A binder for the cysteine-rich CPCC domain-containing protein from Streptomyces faces a chemically mixed site. Leucine and valine side chains offer nonpolar surface, glycines leave stretches of backbone uncovered, and arginines and acidic residues lie around them. The problem is to cover the nonpolar parts without stranding a charge or a backbone group away from water.

Target sequence: MRSVEDEDVCRVCGYTDGSQFFEDTWPTHIICDCCGWESGTQALGLEGTREYRGLWLGQGAEWFSRGARPKDRDVLEQVRNIPAHSR

Starting design, a 92-residue minibinder: DEEEEREEELKEYFEILKILAESVLSPGEAKELTEEFDDLDYKENARKFYDFLVAYYEDNAPDNPFMARYIKFAGKLIEEMIEEVEEIEEEQ

Modelled complex:
């Protein structure tokens, strides 16, 4: 089975604002506003993704980007949104 | 069917516990822990997970400040999940 070519949900924390982290299977190098994960550069593969997520959770699931934080942020909703292939 | 919807919502909390376990433990340890969960008793599953994390920390990294913060945060998420489960049960 072929993987999904586009991804607009952060593999680490489940956050999305519609921006694509991957297009046509290629990383866009966009940095997640929530956890700071950059597609194509950090936490490559499942083990690395889980390790980065553990670090992010261990710091208290802090918001990374200044000034982009959603007003009604819900960490549990974000965790539920993590793509199945990255859990 | 409302019972099926409620059960589906409660299963999402089971998945959250699994995600938390897999972020701290090796894949084999996480699988063994989550396989002991009772799908119908999400509060007991949350208690088992928290107790496991505390014991794991005490055995492997008793003075690691990163693990102490992780356990505190995981405990907070578990408490929030229990409160949400109780609200769902009260809204019958």
């Amino acid at each position: 089975m072929r993987s999904v070519e586009d991804e607009d949900v952060c593999r680490v924390c489940g956050y999305t604002d519609g921006s694509q982290f991957f297009e046509d299977t290629w990383p866009t190098h966009i940095i997640c506003d929530c956890c700071g994960w950059e597609s194509g550069t950090q936490a490559l593969g499942l083990e690395g993704t889980r390790e980065y997520r553990g670090l992010w959770l261990g710091q208290g699931a802090e918001w990374f980007s200044r000034g982009a934080r959603p007003k009604d942020r819900d960490v549990l909703e974000q965790v539920r949104n993590i793509p199945a292939h990255s859990r | 069917d409302e019972e099926e919807e409620r059960e589906e919502e409660l299963k999402e909390y089971f998945e959250i516990l699994k995600i938390l376990a897999e972020s701290v433990l090796s894949p084999g340890e996480a699988k063994e822990l989550t396989e002991e969960f009772d799908d119908l008793d999400y509060k007991e599953n949350a208690r088992k997970f928290y107790d496991f994390l505390v014991a794991y920390y005490e055995d492997n990294a008793p003075d690691n400040p990163f693990m102490a913060r992780y356990i505190k945060f995981a405990g907070k998420l578990i408490e929030e999940m229990i409160e949400e489960v109780e609200e769902i049960e009260e809204e019958q």

The binder presents its first and fourth helices to the site. All structures and effects on binding described here come from computation, not experiment. Each step alters the reference, meaning the best design so far, and is compared with it. Target residues are labelled as such; all others belong to the binder.

## Step 1: E15→I, Y70→T, E80→D

E15 forms a salt bridge with target R87, Y70 rests against target L57 and G58, and E80 grazes target L76. Against the reference, the variant loses on predicted affinity and is set aside. It has no reliable modelled pose. Losing an ion pair or an aromatic ring could be costly, but the effects cannot be separated.

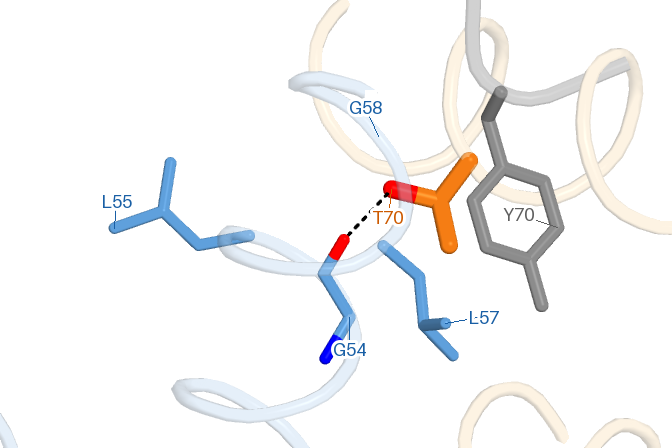
Y70→T near target G54, L55, L57 and G58, with the old side chain gray, the new one orange and target residues blue. Dashes in these pictures mark polar contacts in a single prediction; the text follows the consensus of the predictions, so the two can differ.

## Step 2: F73→V

F73, on helix 4, covers target L57, G60 and A61. After the substitution, the binder shows a predicted loss in affinity, so F73 stays. The variant cannot be placed with confidence. Valine probably gives up the ring's coverage while offering no polar group to the exposed backbone.

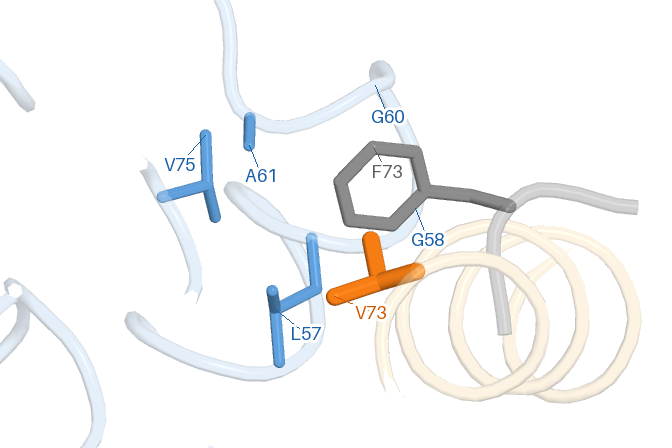
F73→V laid onto the earlier design's pose, near target L57, G60 and A61.

## Step 3: Y13→D

Y13, on helix 1, only brushes target R80. The substitution is a predicted loss for binding and is dropped. No dependable pose emerges, and so faint a contact does not explain the result. Aspartate, a poor helix former, may unsettle the binder itself.

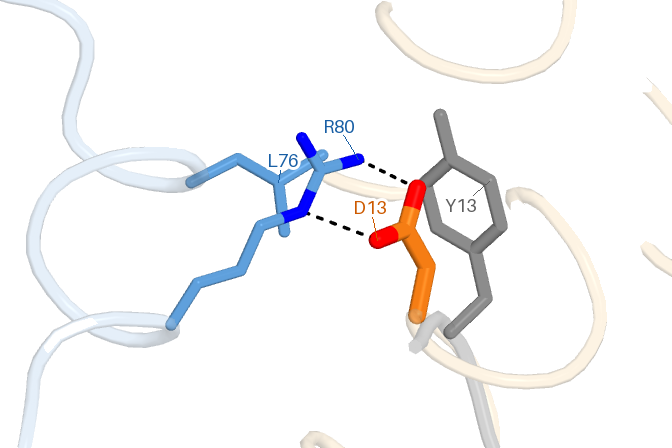
Y13→D beside target L76 and R80.

## Step 4: E5→K, F73→N, E84→R

E5 has no lasting target contact, F73 covers target L57, G60 and A61, and E84 pairs with target R80. Predicted binding improves, and this variant becomes the reference.

K5 remains off the interface. N73 hydrogen-bonds to the backbone of target G58 and lies against target G60. R84 forms salt bridges with target D74 and E77 and leans on target L76. An amide suits bare backbone and an arginine suits an acidic patch, so either could account for the gain. Elsewhere, L77 reaches target V75 and I19 loses target V79, while E80 settles against target L76, near the like charge of target D74.

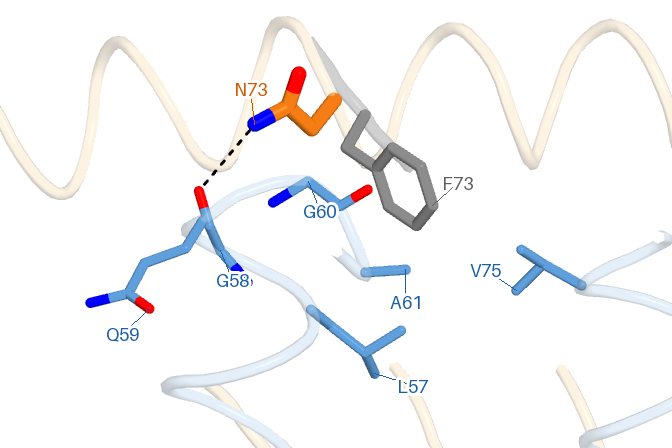
F73→N beside target L57, G58, Q59 and G60.

## Step 5: M81→I

M81, on helix 4, makes marginal contact with target L76. The variant's affinity is predicted to be higher than that of the reference, which it replaces. I81 sits firmly against target L76, I19 regains target V79, and S23 gains a hydrogen bond to target R53. The compact, less flexible isoleucine may seat both helices better.

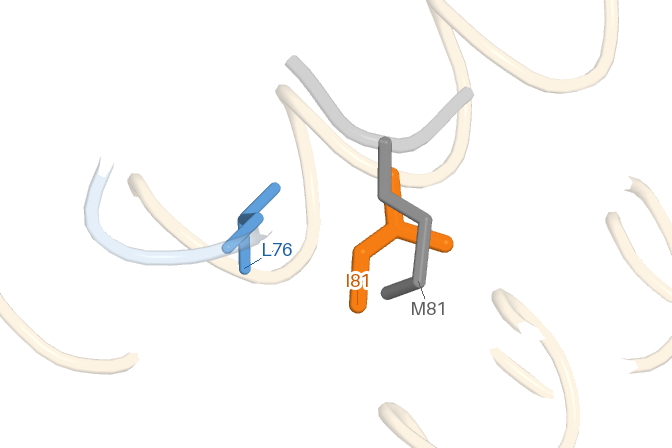
M81→I next to target L76.

## Step 6: E22→D

E22, on helix 1, lies along target R50 and forms a salt bridge with it. The variant roughly ties on predicted affinity, and the reference is kept. D22 preserves both interactions, presumably because the flexible arginine can accommodate a shorter partner.

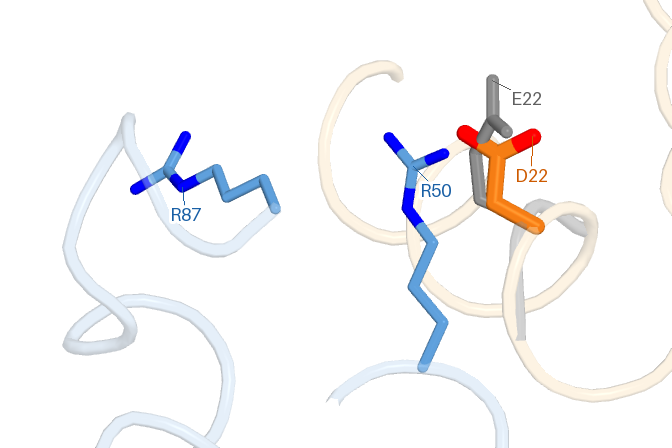
E22→D near target R50 and R87.

## Step 7: F66→Y, L77→V, E80→D

F66 now has no steady contact, while L77 and E80 both rest on target L76. With these substitutions, the binder shows a large predicted loss in affinity, and none is retained. Y66 stays clear of the target and D80 keeps its contact, but V77 only skims target L76. R84 also comes close to target R80. Looser packing and repulsion between the arginines are plausible causes.

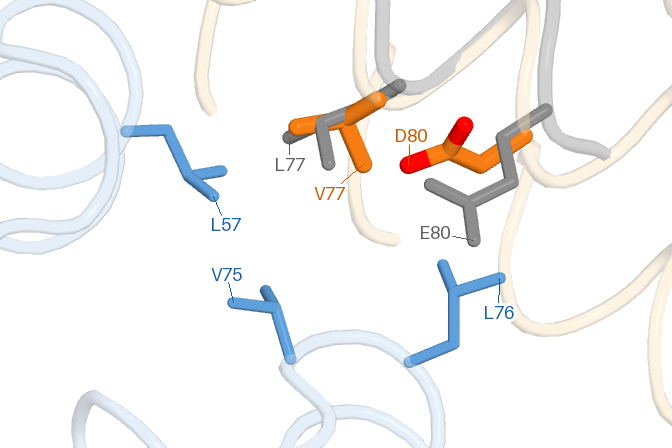
L77→V and E80→D near target L57, V75 and L76.

## Step 8: I19→A, I81→W

I19 fits against target R53, V79 and R87, and I81 against target L76. The pair is a large predicted loss for binding and is discarded. The model finds no convincing pose. Alanine may leave a gap on helix 1, tryptophan may crowd helix 4, or both.

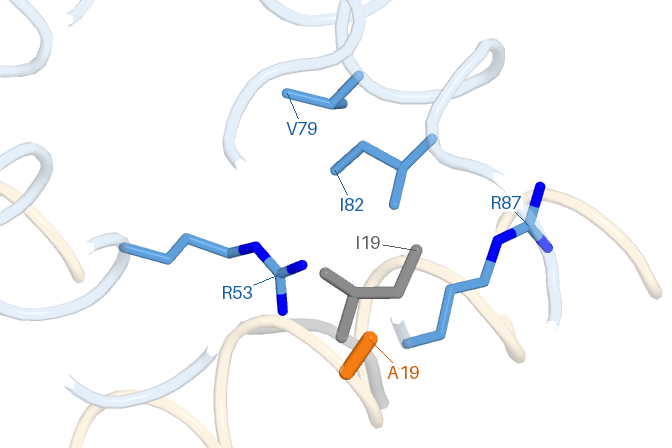
I19→A among target R53, V79, I82 and R87.

## Step 9: I16→W, Y70→A, I81→T

I16 contacts target L76, V79 and R80, and I81 also meets target L76. Y70 now lies over target G54 and G58, hydrogen-bonding to the backbone of the former. Predicted binding deteriorates sharply, and the reference stands. The pose is uncertain. Each substitution changes the size or polarity of a fitted side chain, so any could be responsible.

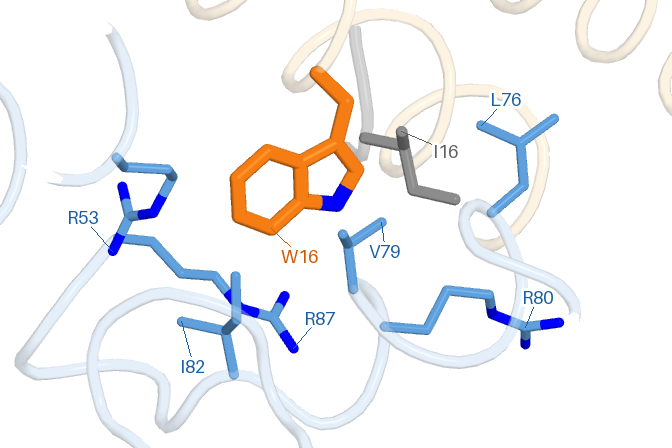
I16→W near target L76, V79 and R80.

## Step 10: R84→H

R84 pairs with target D74 and leans on target L76. The variant's predicted affinity is lower, so arginine stays. H84 has no salt bridge and scarcely reaches target L76, which E80 also loses. Histidine, shorter and mostly uncharged, apparently cannot replace arginine's combination of reach and charge.

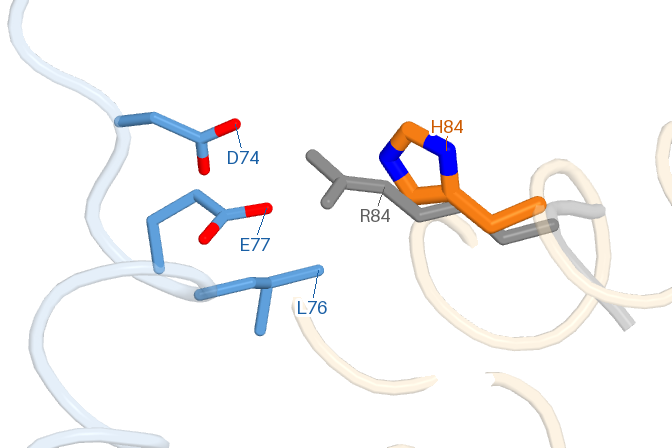
R84→H near target D74, L76 and E77.

## Step 11: E12→D, Y13→W, S23→D

E12 lies along target R80 in a salt bridge, Y13 grazes target E77, and S23 nestles against target R53, making a hydrogen bond. Against the reference, the variant loses heavily on predicted affinity and is rejected. With no trustworthy pose, the cause is open: a shortened acid at 12, a larger ring at 13 or a new charge at 23.

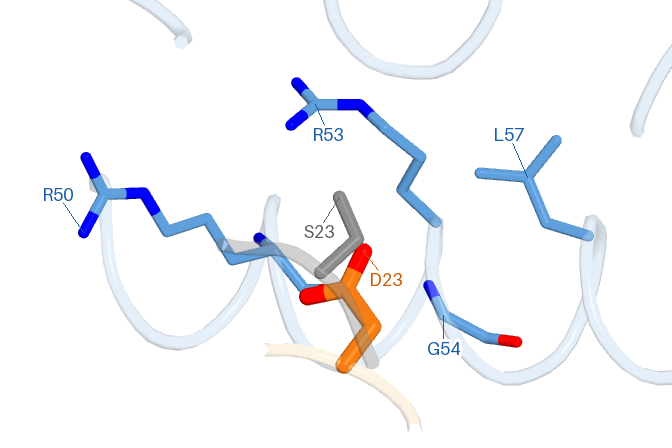
S23→D near target R50, R53, G54 and L57.

## Step 12: E12→W, N73→I

E12 pairs with target R80, and N73 bonds to the backbone of target G58. After these substitutions, the binder shows a large predicted loss in affinity, so both are abandoned.

The pose shifts. W12 hydrogen-bonds to the backbone of target V79 and meets target I82 and R87, while I73 touches target G60 without a hydrogen bond. I16 trades target L76 and R80 for target L57, I19 leaves target R53, and R84 nears target R80. The new contacts seem not to repay the displaced ones.

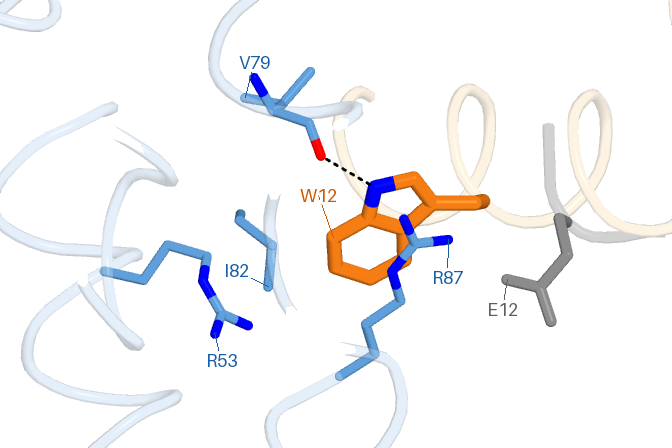
E12→W near target V79, I82 and R87, with the old binder laid onto the new pose.

## Step 13: F66→S

F66 touched target L55 and G58 in the starting design but has no persistent contact in the reference. The substitution is predicted to be about neutral for binding and is not adopted. S66 makes no lasting contact either, suggesting that the ring is dispensable in this pose.

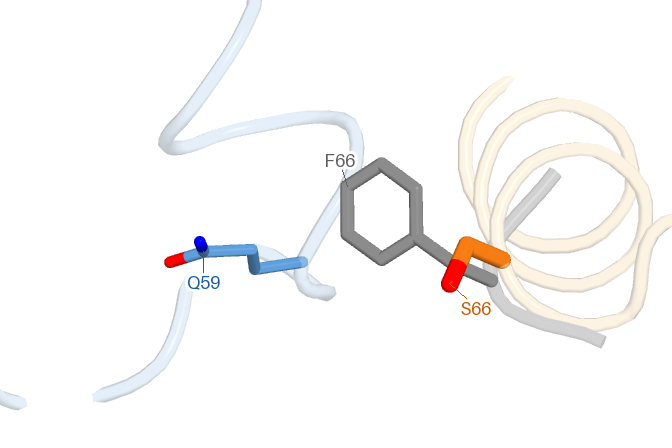
F66→S near target Q59.

## Step 14: I19→Y, E22→R, L77→A

I19 contacts target R53, V79 and R87, E22 pairs with target R50, and L77 rests on target L76. Predicted binding falls steeply, leaving the reference unchanged.

Y19 hydrogen-bonds to the backbone of target V79 and keeps target R87, but R22 puts a positive charge beside target R50, and A77 loses contact. S23 gains a bond to the backbone of target R50, while E12, I16 and L20 lose packing against target R80, L76 and L57, respectively. Repulsion and lost nonpolar contact probably outweigh the added hydrogen bonds.

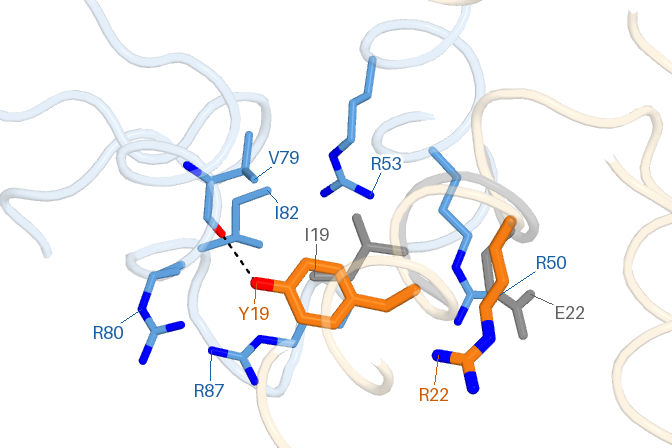
I19→Y and E22→R near target R50, R53, V79 and R87.

## Step 15: E12→F

Here E12, the partner of target R80, changes alone. The variant's affinity is predicted to be lower, and glutamate is retained. F12 turns to target V79 and R87. E9 takes over the salt bridge, Y13 reaches target L76, and S23 bonds to the backbone of target G54, yet I16 loses target L76, V79 and R80. As with tryptophan, a ring here seems to dislodge I16.

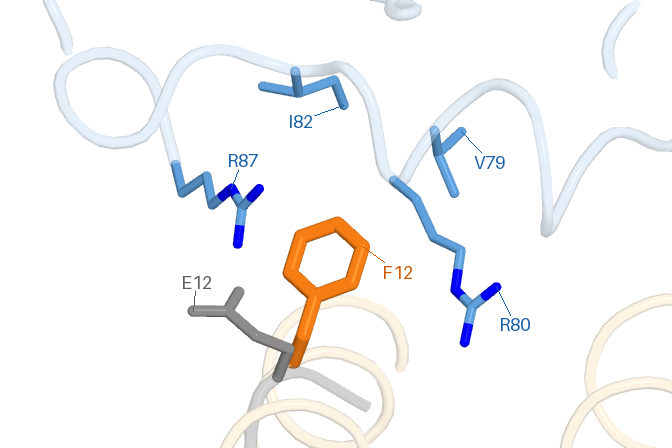
E12→F near target V79, R80 and R87, with the old binder laid onto the new pose.

## Step 16: F66→K, Y70→Q

F66 is off the interface, whereas Y70 covers target G54 and G58 and bonds to the backbone of target G54. The variant loses on predicted affinity and is set aside. K66 makes no steady contact, and Q70 keeps only target G58. I16 loses target V79, I19 loses target R53, and R69 loses its bond to the backbone of target Q59. Since position 66 tolerated serine, the missing tyrosine is the likelier cause, though lysine may contribute.

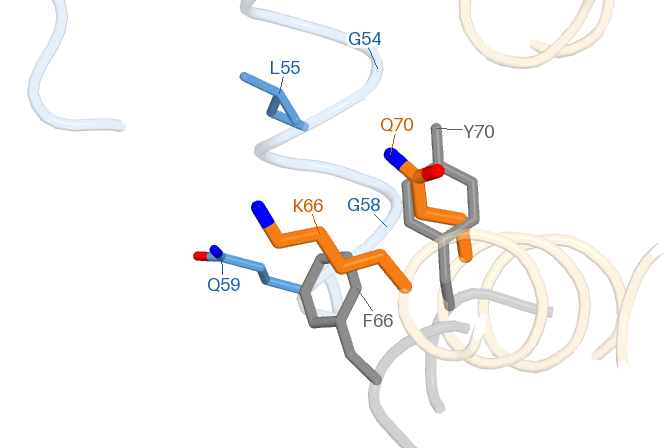
Y70→Q and F66→K near target G54, L55, G58 and Q59.

## Step 17: S23→E

S23 sits against target R53 and hydrogen-bonds to it. After the substitution, the binder shows a large predicted loss in affinity, so serine stays. No credible pose is found. An acid might seem a natural partner for arginine, but this spot probably lacks room for a carboxylate, which would also fit the result with aspartate in step 11.

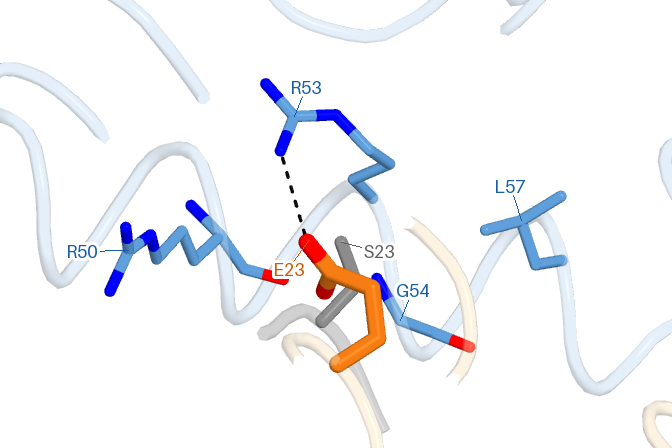
S23→E near target R50, R53, G54 and L57.

## Step 18: L20→I, E22→H

L20 rests against target L57, and E22 pairs with target R50. Together the substitutions are a predicted gain for binding, and the variant becomes the reference. I20 only brushes target L57 and L76, while H22 lies against target R50 without a salt bridge. V24 and L77 now meet target L57. Repacking around that leucine may explain the gain, though neither substitution is tested alone.

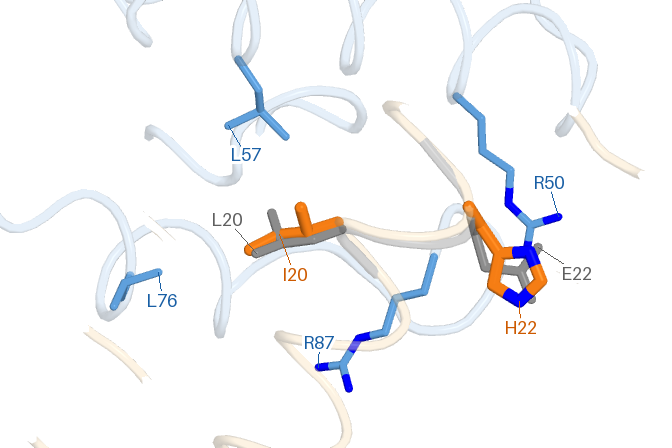
E22→H and L20→I near target R50, L57 and L76.

## Step 19: E15→L, R69→D, E80→K

E15 now only grazes target R87, and E80 rests on target L76. R69 bonds to the backbone of target Q59 and pairs with target E62. Predicted binding deteriorates, and the variant is dropped. L15 remains marginal, and D69 merely skims target G58. K80 keeps target L76 and gains a salt bridge with target D74, but R84 loses target L76. The new ion pair probably fails to offset the interactions lost with R69.

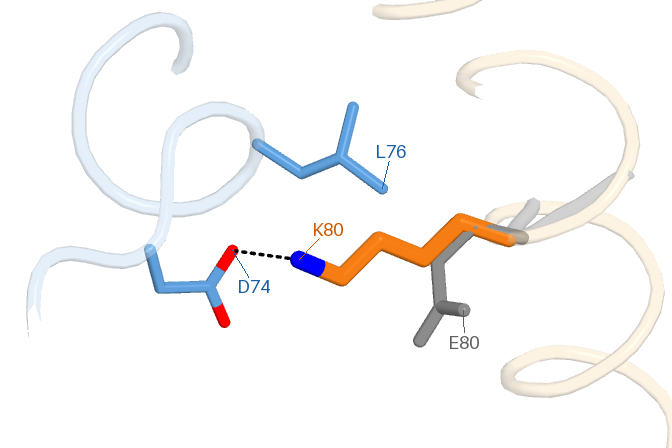
E80→K beside target D74 and L76.

## The final design

The best design is the variant from step 18, which carries E5→K, L20→I, E22→H, F73→N, M81→I and E84→R. It is predicted to bind far better than the starting design, and its interface is modelled with confidence.

Final sequence: DEEEKREEELKEYFEILKIIAHSVLSPGEAKELTEEFDDLDYKENARKFYDFLVAYYEDNAPDNPFMARYIKNAGKLIEEIIERVEEIEEEQ

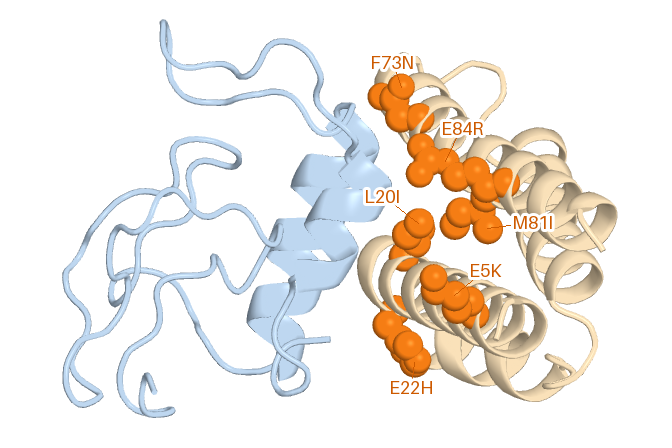
The whole final complex, with the target pale blue, the binder pale orange and side chains that differ from the start as orange spheres.

## What the target wants

The predictions favor medium-sized aliphatic side chains at the nonpolar centre: I16 and I19 around target V79, I16 and I81 against target L76, and V24 and L77 against target L57. Along the glycine-rich stretch, they favor side chains that hydrogen-bond to backbone, with Y70 at target G54, N73 at target G58 and R69 at target Q59.

At the margins, they favor long, complementary charges: E12 for target R80, R69 for target E62, and R84 for target D74 and E77. Y13 adds a hydrogen bond to target E77, and a small polar residue at 23 suits target R53. Position 22 can do without its salt bridge, and position 66 without its ring.

The predictions argue against aromatic rings at 12, acids at 13 or 23, valine at 73 and histidine at 84. More tentatively, because these changes came in groups, they also disfavor bulky rings at 16, 19 or 81, smaller residues at 19, 70 or 77, arginine at 22 and an acid at 69.